Biochemist: The target is a putative peptidoglycan binding domain-containing protein from Streptomyces, possibly just one domain of it.

Its sequence is: MSATGGEVPPSAAPPAELAPSSLRRGDQGPQVAVLQNRLKEVWLYHGDTDGNFNDRVENAVRIYQSYKAIQGDPAGVYGPNTRRTLEAETTGQGRD

The starting nanobody is: QVQLQESGGGLVQAGGSLRLSCTTSGFTDDDFMMSWFRQAPGEEREFVGAIIVLADYTYYADSVKGRFTISRDNAKNTFYLQMNSLKTEDTAVYYCAARNVDGPNPSRNRYWGQGTQVTVSS

Modelled complex:
Amino acid sequence: MSATGGEVPPSAAPPAELAPSSLRRGDQGPQVAVLQNRLKEVWLYHGDTDGNFNDRVENAVRIYQSYKAIQGDPAGVYGPNTRRTLEAETTGQGRD
Amino acid sequence: QVQLQESGGGLVQAGGSLRLSCTTSGFTDDDFMMSWFRQAPGEEREFVGAIIVLADYTYYADSVKGRFTISRDNAKNTFYLQMNSLKTEDTAVYYCAARNVDGPNPSRNRYWGQGTQVTVSS
């Protein structure tokens, strides 16, 4: 982009990492599958481990945050505070 | 030692109601979650509903929402599953189960009852 009156280097200041480790509705991938397994281990998620952060995963995260009194993460968003607490008590293997 | 015992199962007509009981013993505090599961012959075990005891928070599977209610007696030793508007699809063995919600790896500290049969006839 040269709208600023000159050569724009490829490293023009990208936005700061906005929520690098958070997972939320609509996200997909192996990190979501691990989350689904951890939520099964605490009896809050009962669907497939398909790696899709759907409404059921969001609801499970919200319930978990409520009874663990998690502060600092938006409701239904698997942020650093929720991750820290859930990882401390689960293995990620999905054994319920 | 923690123990759970279901009772109250039986035969009921479609559209009817039935209340299951889960008697608990051996818990030293309310820092646990109690869940109802069910299993029909040839089917995988299905979540029905749960109560997170200290939070007094209940939630239910979509298939039973609005028809089933979990509650606890005043003496805090019995949980109930009130089942209304029963359908033949609700026929199953119903299990109560509990787990601690605190401490490292609480999924390993879980307890199951032996089950009670519910049969809904048309």
């Amino acid at each position: 982009m040269s709208a600023t009156g000159g050569e724009v280097p490829p490293s023009a200041a990208p936005p700061a990492e906005l929520a690098p480790s958070s997972l939320r509705r609509g996200d997909q991938g192996p990190q979501v599958a691990v989350l689904q397994n951890r939520l099964k281990e605490v009896w809050l998620y009962h669907g497939d481990t398909d790696g899709n952060f759907n409404d059921r995963v969001e609801n499970a995260v919200r319930i978990y945050q409520s009874y663990k009194a998690i502060q600092g993460d938006p409701a239904g968003v698997y942020g650093p505070n929720t991750r820290r607490t859930l990882e401390a008590e689960t293995t990620g293997q999905g054994r319920d | 030692q923690v123990q759970l015992q279901e009772s109250g199962g039986g035969l009921v007509q479609a559209g009817g109601s039935l209340r299951l009981s889960c008697t608990t013993s051996g818990f030293t505090d309310d820092d646990f979650m109690m869940s109802w599961f069910r299993q029909a012959p040839g089917e995988e075990r299905e979540f029905v509903g749960a109560i997170i005891v200290l939070a007094d928070y209940t939630y239910y599977a979509d298939s039973v929402k609005g028809r089933f209610t979990i509650s606890r007696d005043n003496a805090k030793n019995t949980f109930y599953l009130q089942m209304n508007s029963l359908k033949t699809e609700d026929t199953a063995v119903y299990y109560c189960a509990a787990r601690n919600v605190d401490g490292p790896n609480p999924s390993r500290n879980r307890y199951w009852g032996q089950g009670t049969q519910v049969t809904v006839s048309s």

Where do they meet?

Structural biologist: At a site built from helices and loops. Numbering each chain sequentially, binder M33, S35, F37, A97, R99 and R110 surround target W43, while binder I52 and V101 lie against target Y67. All the structures and outcomes here are computed, with predicted interfaces scored rather than measured.

Biochemist: What happens with the binder substitutions S35->Y and G103->N?

Structural biologist: They are expected to hurt, so the start remains the current lead. In CDR1, Y35 adds a hydrogen bond to the target W43 backbone, but the pose shifts and binder M33 leaves that tryptophan, perhaps through crowding. N103 makes no lasting contact.

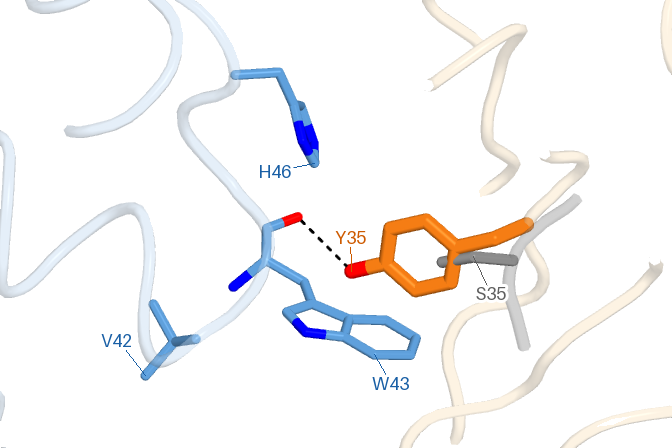
S35->Y near target V42, W43 and H46, with the old side chain gray, the new orange and target residues blue. Only one of the repeated predictions is pictured each time, with dashes for its possible hydrogen bonds; a bond that most other predictions lack is treated as absent in the text.

Biochemist: And P104->F with R108->T, in CDR3?

Structural biologist: Predicted affinity is about level, and neither is kept. F104 settles against target E89 as binder P106 leaves it, possibly an even trade. Position 108 stays off the interface.

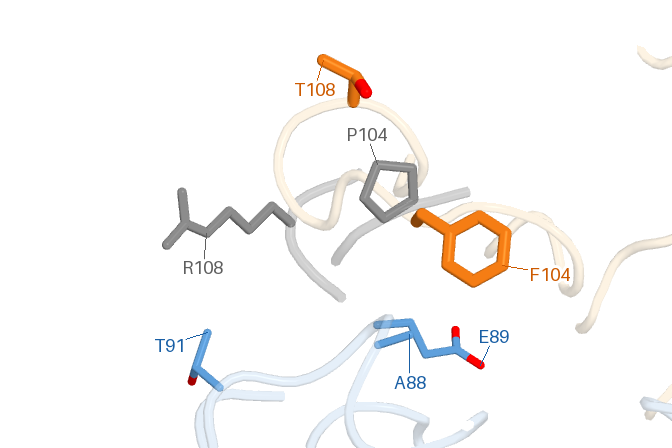
P104->F and R108->T with target A88, E89 and T91.

Biochemist: What about D31->N and S107->A?

Structural biologist: That variant is superior by the score and becomes the current lead. Neither position engages the target before or after. Binder M33 gains contact with target L44, but the cause of the improvement is unclear.

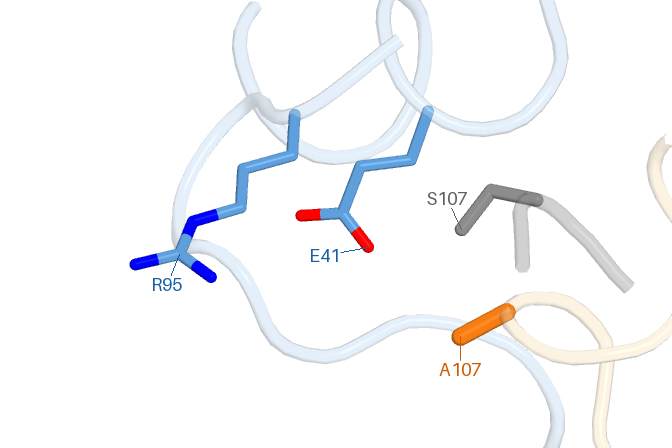
S107->A with target E41 and R95.

Biochemist: Then V53->D, A55->M and A107->S?

Structural biologist: A predicted gain, and all three carry forward. In CDR2, methionine reaches target I63, S66 and Y67, which alanine did not, while positions 53 and 107 remain uninvolved. Covering that largely hydrophobic helix face plausibly helps, though binder L54, Y57 and W112 also gain contacts.

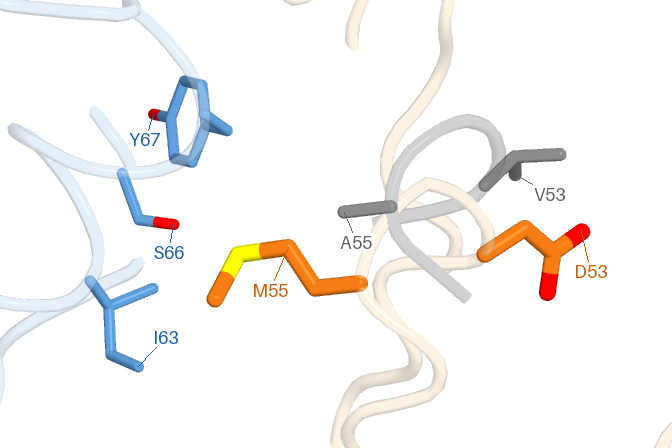
A55->M and V53->D with target I63, S66 and Y67.

Biochemist: How do M55->I and V101->I fare?

Structural biologist: The variant is predicted to bind better and becomes the current lead. I55 keeps target S66 and Y67 but gives up I63. In CDR3, I101 stays on target Y67, losing a backbone hydrogen bond to target K68. Isoleucines may fit the ring more snugly, but the contacts alone don't explain the gain.

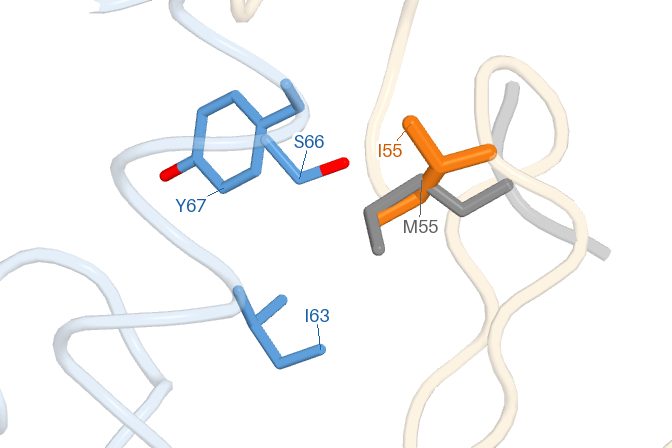
M55->I beside target I63, S66 and Y67.

Biochemist: What of L54->V, Y59->K and R99->D?

Structural biologist: A large predicted loss, with no reliable placement of the binder. In the current lead, CDR3's R99 lies against target V42 and W43, hydrogen-bonds to the V42 backbone and Y67, and forms a salt bridge with target E89. Aspartate might repel that glutamate, although the other substitutions could contribute.

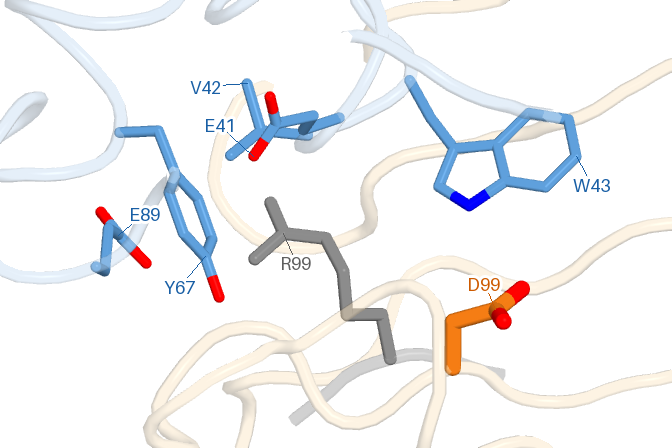
R99->D among target E41, V42, W43, Y67 and E89.

Biochemist: And Y57->I, R99->F and I101->Y?

Structural biologist: Predicted affinity is much lower, and the pose is uncertain. Phenylalanine cannot supply arginine's polar bonds, nor isoleucine the hydrogen bond from binder Y57 to target N59, so either may matter.

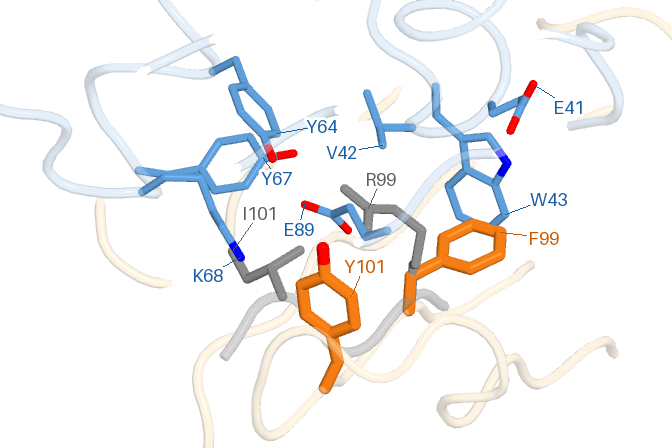
R99->F and I101->Y, overlaid on the earlier pose, with target E41, V42, W43, Y64, Y67, K68 and E89.

Biochemist: How about I55->D with N105->V?

Structural biologist: Far inferior by the score. D55 loses target Y67 and only grazes S66, while V105 just brushes target E89. A short, charged side chain is probably a poor cover for that helix face.

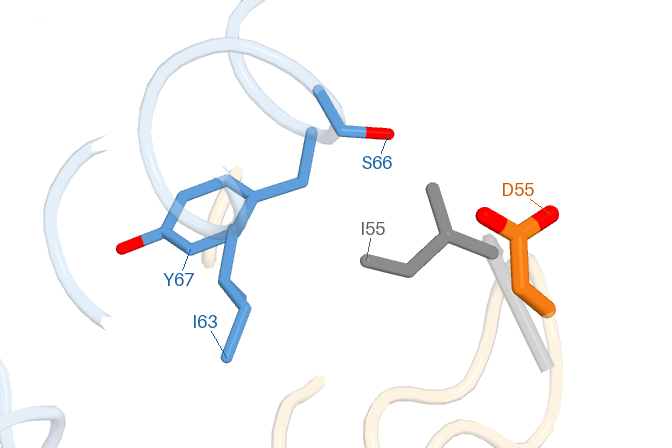
I55->D beside target I63, S66 and Y67.

Biochemist: What do M33->W, A97->L and R99->I do?

Structural biologist: They are expected to hurt badly, and no dependable pose emerges. All three original residues touch target W43, so I suspect crowding there, compounded by losing arginine's bonds.

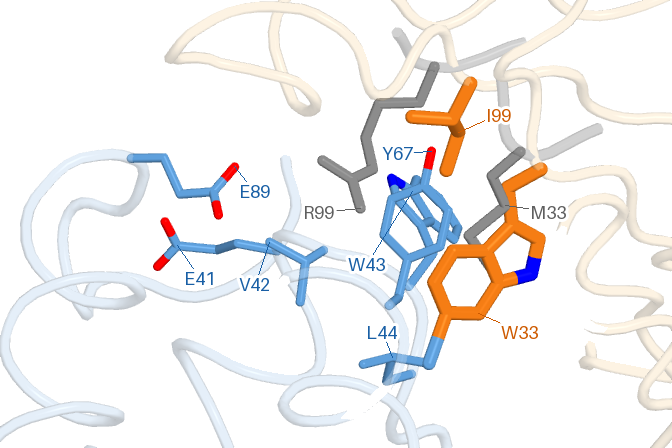
R99->I and M33->W with target V42, W43, L44, Y67 and E89.

Biochemist: And M33->P, I101->M and N105->V?

Structural biologist: That variant is predicted to bind much worse. Position 33 trades target W43 for Y67, M101 stays on target Y67, and V105 makes no stable contact. Proline may uncover the tryptophan or strain CDR1, but its effect isn't isolated.

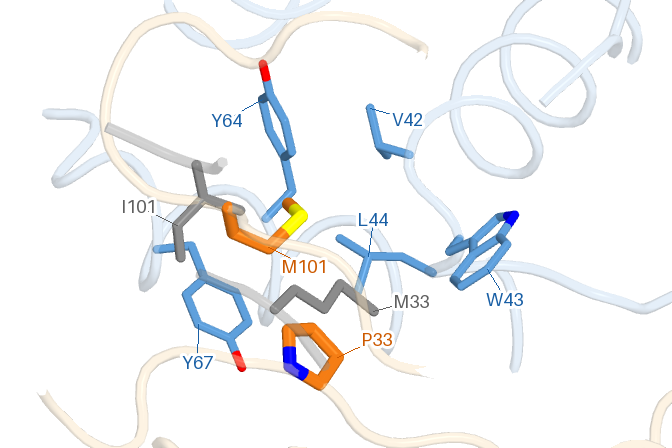
I101->M and M33->P with target V42, W43, L44, Y64 and Y67.

Biochemist: What about I55->T with I101->N?

Structural biologist: A large predicted loss. N101 touches target Y67 and K68, but T55 disengages. Binder L54 also leaves target Y67, and binder Y57 and R99 lose their hydrogen bonds to target N59 and Y67. Polar replacements seem to loosen this whole cluster.

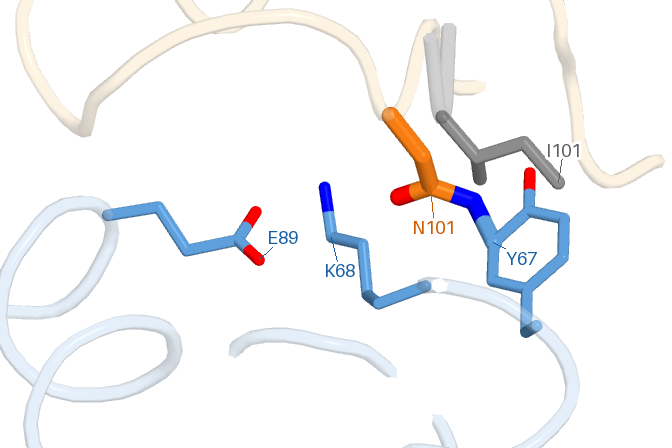
I101->N beside target Y67, K68 and E89.

Biochemist: And M33->E with A97->D?

Structural biologist: Predicted affinity is far lower, with no trustworthy pose. Two nonpolar neighbours of target W43 become acids, and stripping water from those charges to bury them is probably costly.

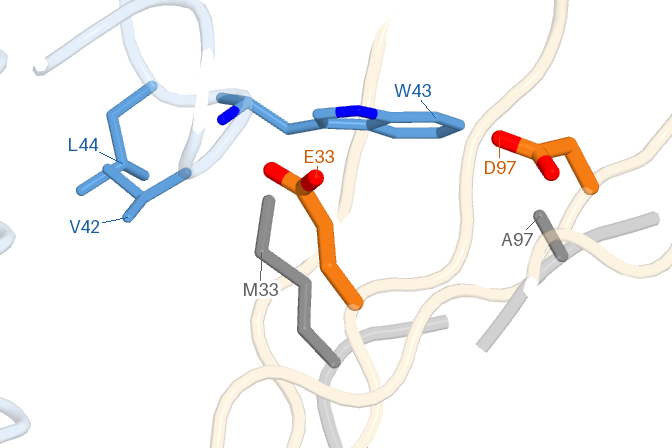
M33->E and A97->D near target V42, W43 and L44.

Biochemist: How do P104->E and P106->Q compare?

Structural biologist: Roughly equal by the score, so the current lead stands. Neither proline holds the target steadily in that design. E104 stays clear and Q106 only skims target A88, suggesting a peripheral stretch of CDR3.

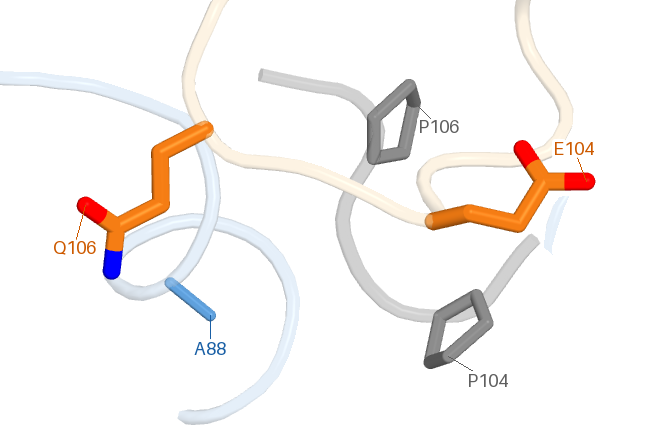
P106->Q and P104->E with target A88, the old binder overlaid on the new pose.

Biochemist: What about I101->P and P106->W?

Structural biologist: They are expected to hurt greatly. P101 keeps target Y67 and regains the backbone bond to target K68, and W106 reaches target E89. However, binder R99 loses its hydrogen bond to the target V42 backbone, which may outweigh those additions.

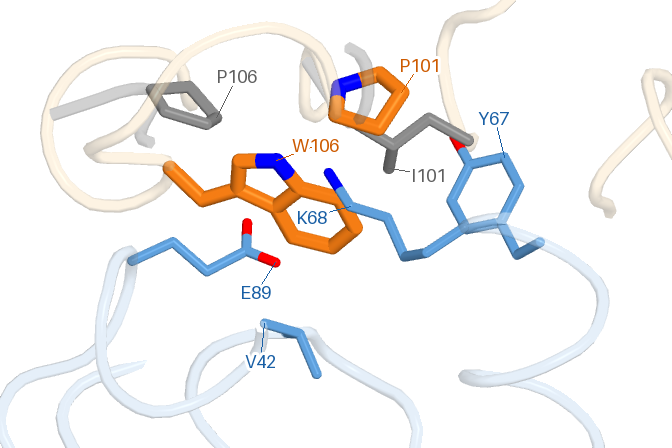
P106->W and I101->P with target V42, Y67, K68 and E89, the old binder overlaid on the new pose.

Biochemist: And S35->R, I52->M and I55->L?

Structural biologist: Markedly inferior by the score. R35 gains a salt bridge to target D96, but binder R99 loses its own to target E89, and binder F37 leaves target W43. M52 slips off target Y67, while L55 swaps target S66 for I63. The new charge pair apparently cannot repay the disruption.

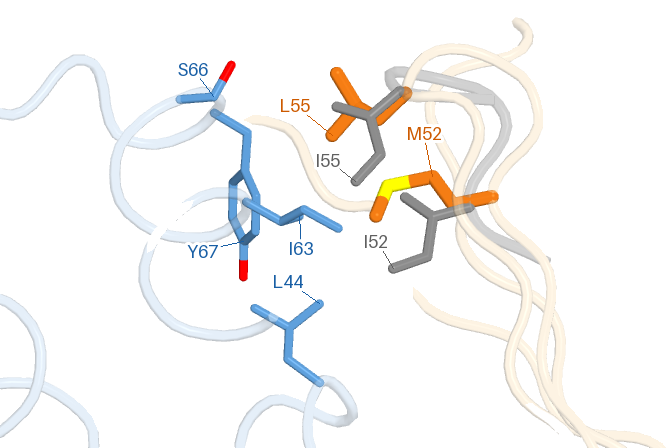
I55->L and I52->M with target L44, I63, S66 and Y67, the old binder overlaid on the new pose.

Biochemist: What happens with Y59->I and R99->Y?

Structural biologist: Predicted affinity is lower. Y99 still rests on target V42 and W43 and hydrogen-bonds to target E89, but lacks the salt bridge and arginine's other hydrogen bonds. I59 barely reaches target L44 and H46. Tyrosine's partial mimicry of arginine may limit the damage.

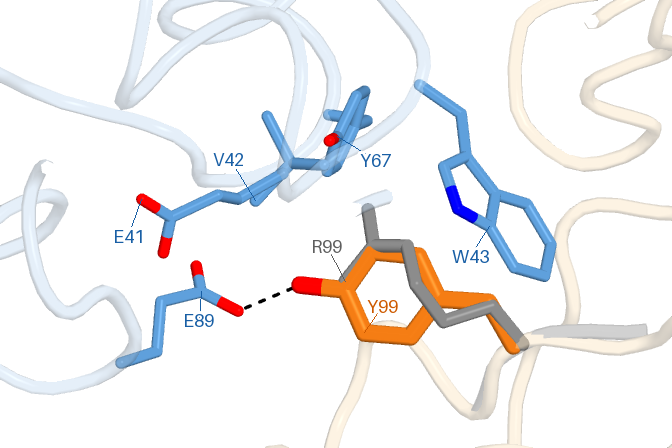
R99->Y among target E41, V42, W43, Y67 and E89.

Biochemist: And Y59->N with G103->A?

Structural biologist: Essentially no predicted change, and neither is retained. N59 gives up most of tyrosine's contact with target L44 and H46, and A103 sits clear. Binder Y57 loses its hydrogen bond but picks up target L44, perhaps compensating.

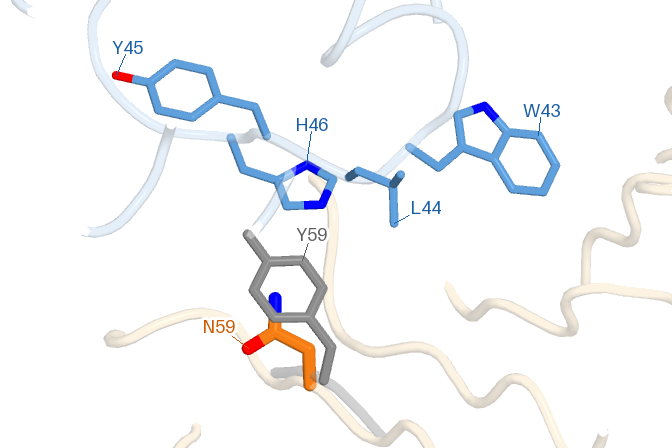
Y59->N beside target W43, L44, Y45 and H46.

Biochemist: How about Y57->S, A98->F and R99->V?

Structural biologist: The variant is predicted to bind far worse and cannot be placed with confidence. Serine and valine probably lack the reach for the old bonds, while phenylalanine adds bulk where alanine just grazed target W43.

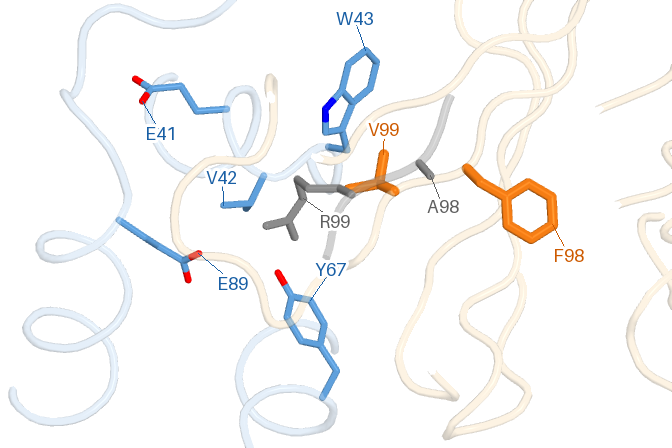
R99->V and A98->F with target E41, V42, W43, Y67 and E89.

Biochemist: And L54->Y, Y57->H and Y59->P?

Structural biologist: A large predicted loss. Y54 exchanges packing against target Y67 for a hydrogen bond to its backbone. H57 keeps target I63 but loses N59, and P59 moves from target L44 and H46 to I63. Together they may spoil the fit of CDR2.

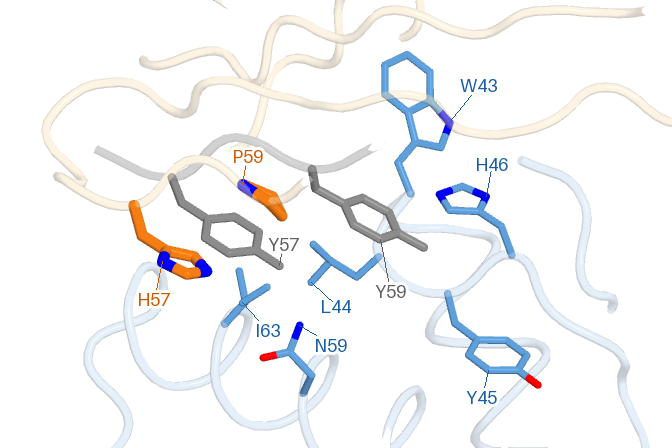
Y59->P and Y57->H with target W43, L44, Y45, H46, N59 and I63.

Biochemist: Which design comes out best overall?

Structural biologist: The current lead, which differs from the start by D31->N, V53->D, A55->I and V101->I. It is predicted to bind far better than the start, with a confidently modelled interface.

Its sequence is: QVQLQESGGGLVQAGGSLRLSCTTSGFTDDNFMMSWFRQAPGEEREFVGAIIDLIDYTYYADSVKGRFTISRDNAKNTFYLQMNSLKTEDTAVYYCAARNIDGPNPSRNRYWGQGTQVTVSS

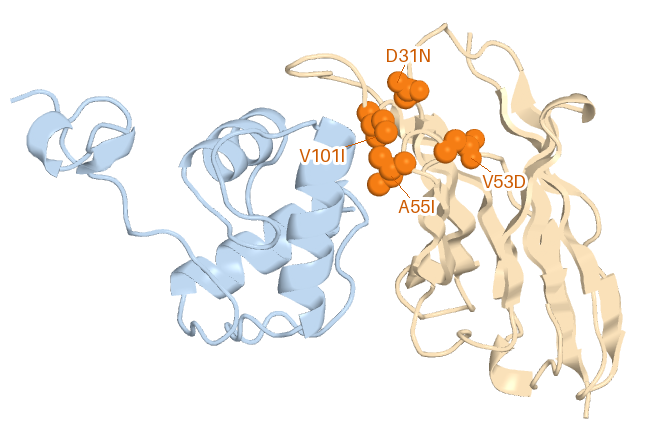
The final complex, with the target pale blue, the binder pale orange and side chains that differ from the start as orange spheres.

Biochemist: So what does this target want from a binder?

Structural biologist: The predictions favor close, mostly nonpolar packing around two target rings. Binder M33, F37, W112 and the small S35 and A97 enclose target W43, while aliphatic I52, L54, I55 and I101 cover target Y67. Arginine at binder position 99 links both patches and pairs with target E89, and binder Y57 adds a hydrogen bond to target N59.

Binder positions 103 and 104 look tolerant, as do 59 and 106 in some combinations. Because the substitutions come in groups, individual roles are inferences, but the predictions argue against replacing R99, putting acids or extra bulk beside target W43, making positions 55 and 101 polar, or introducing proline at contacting positions.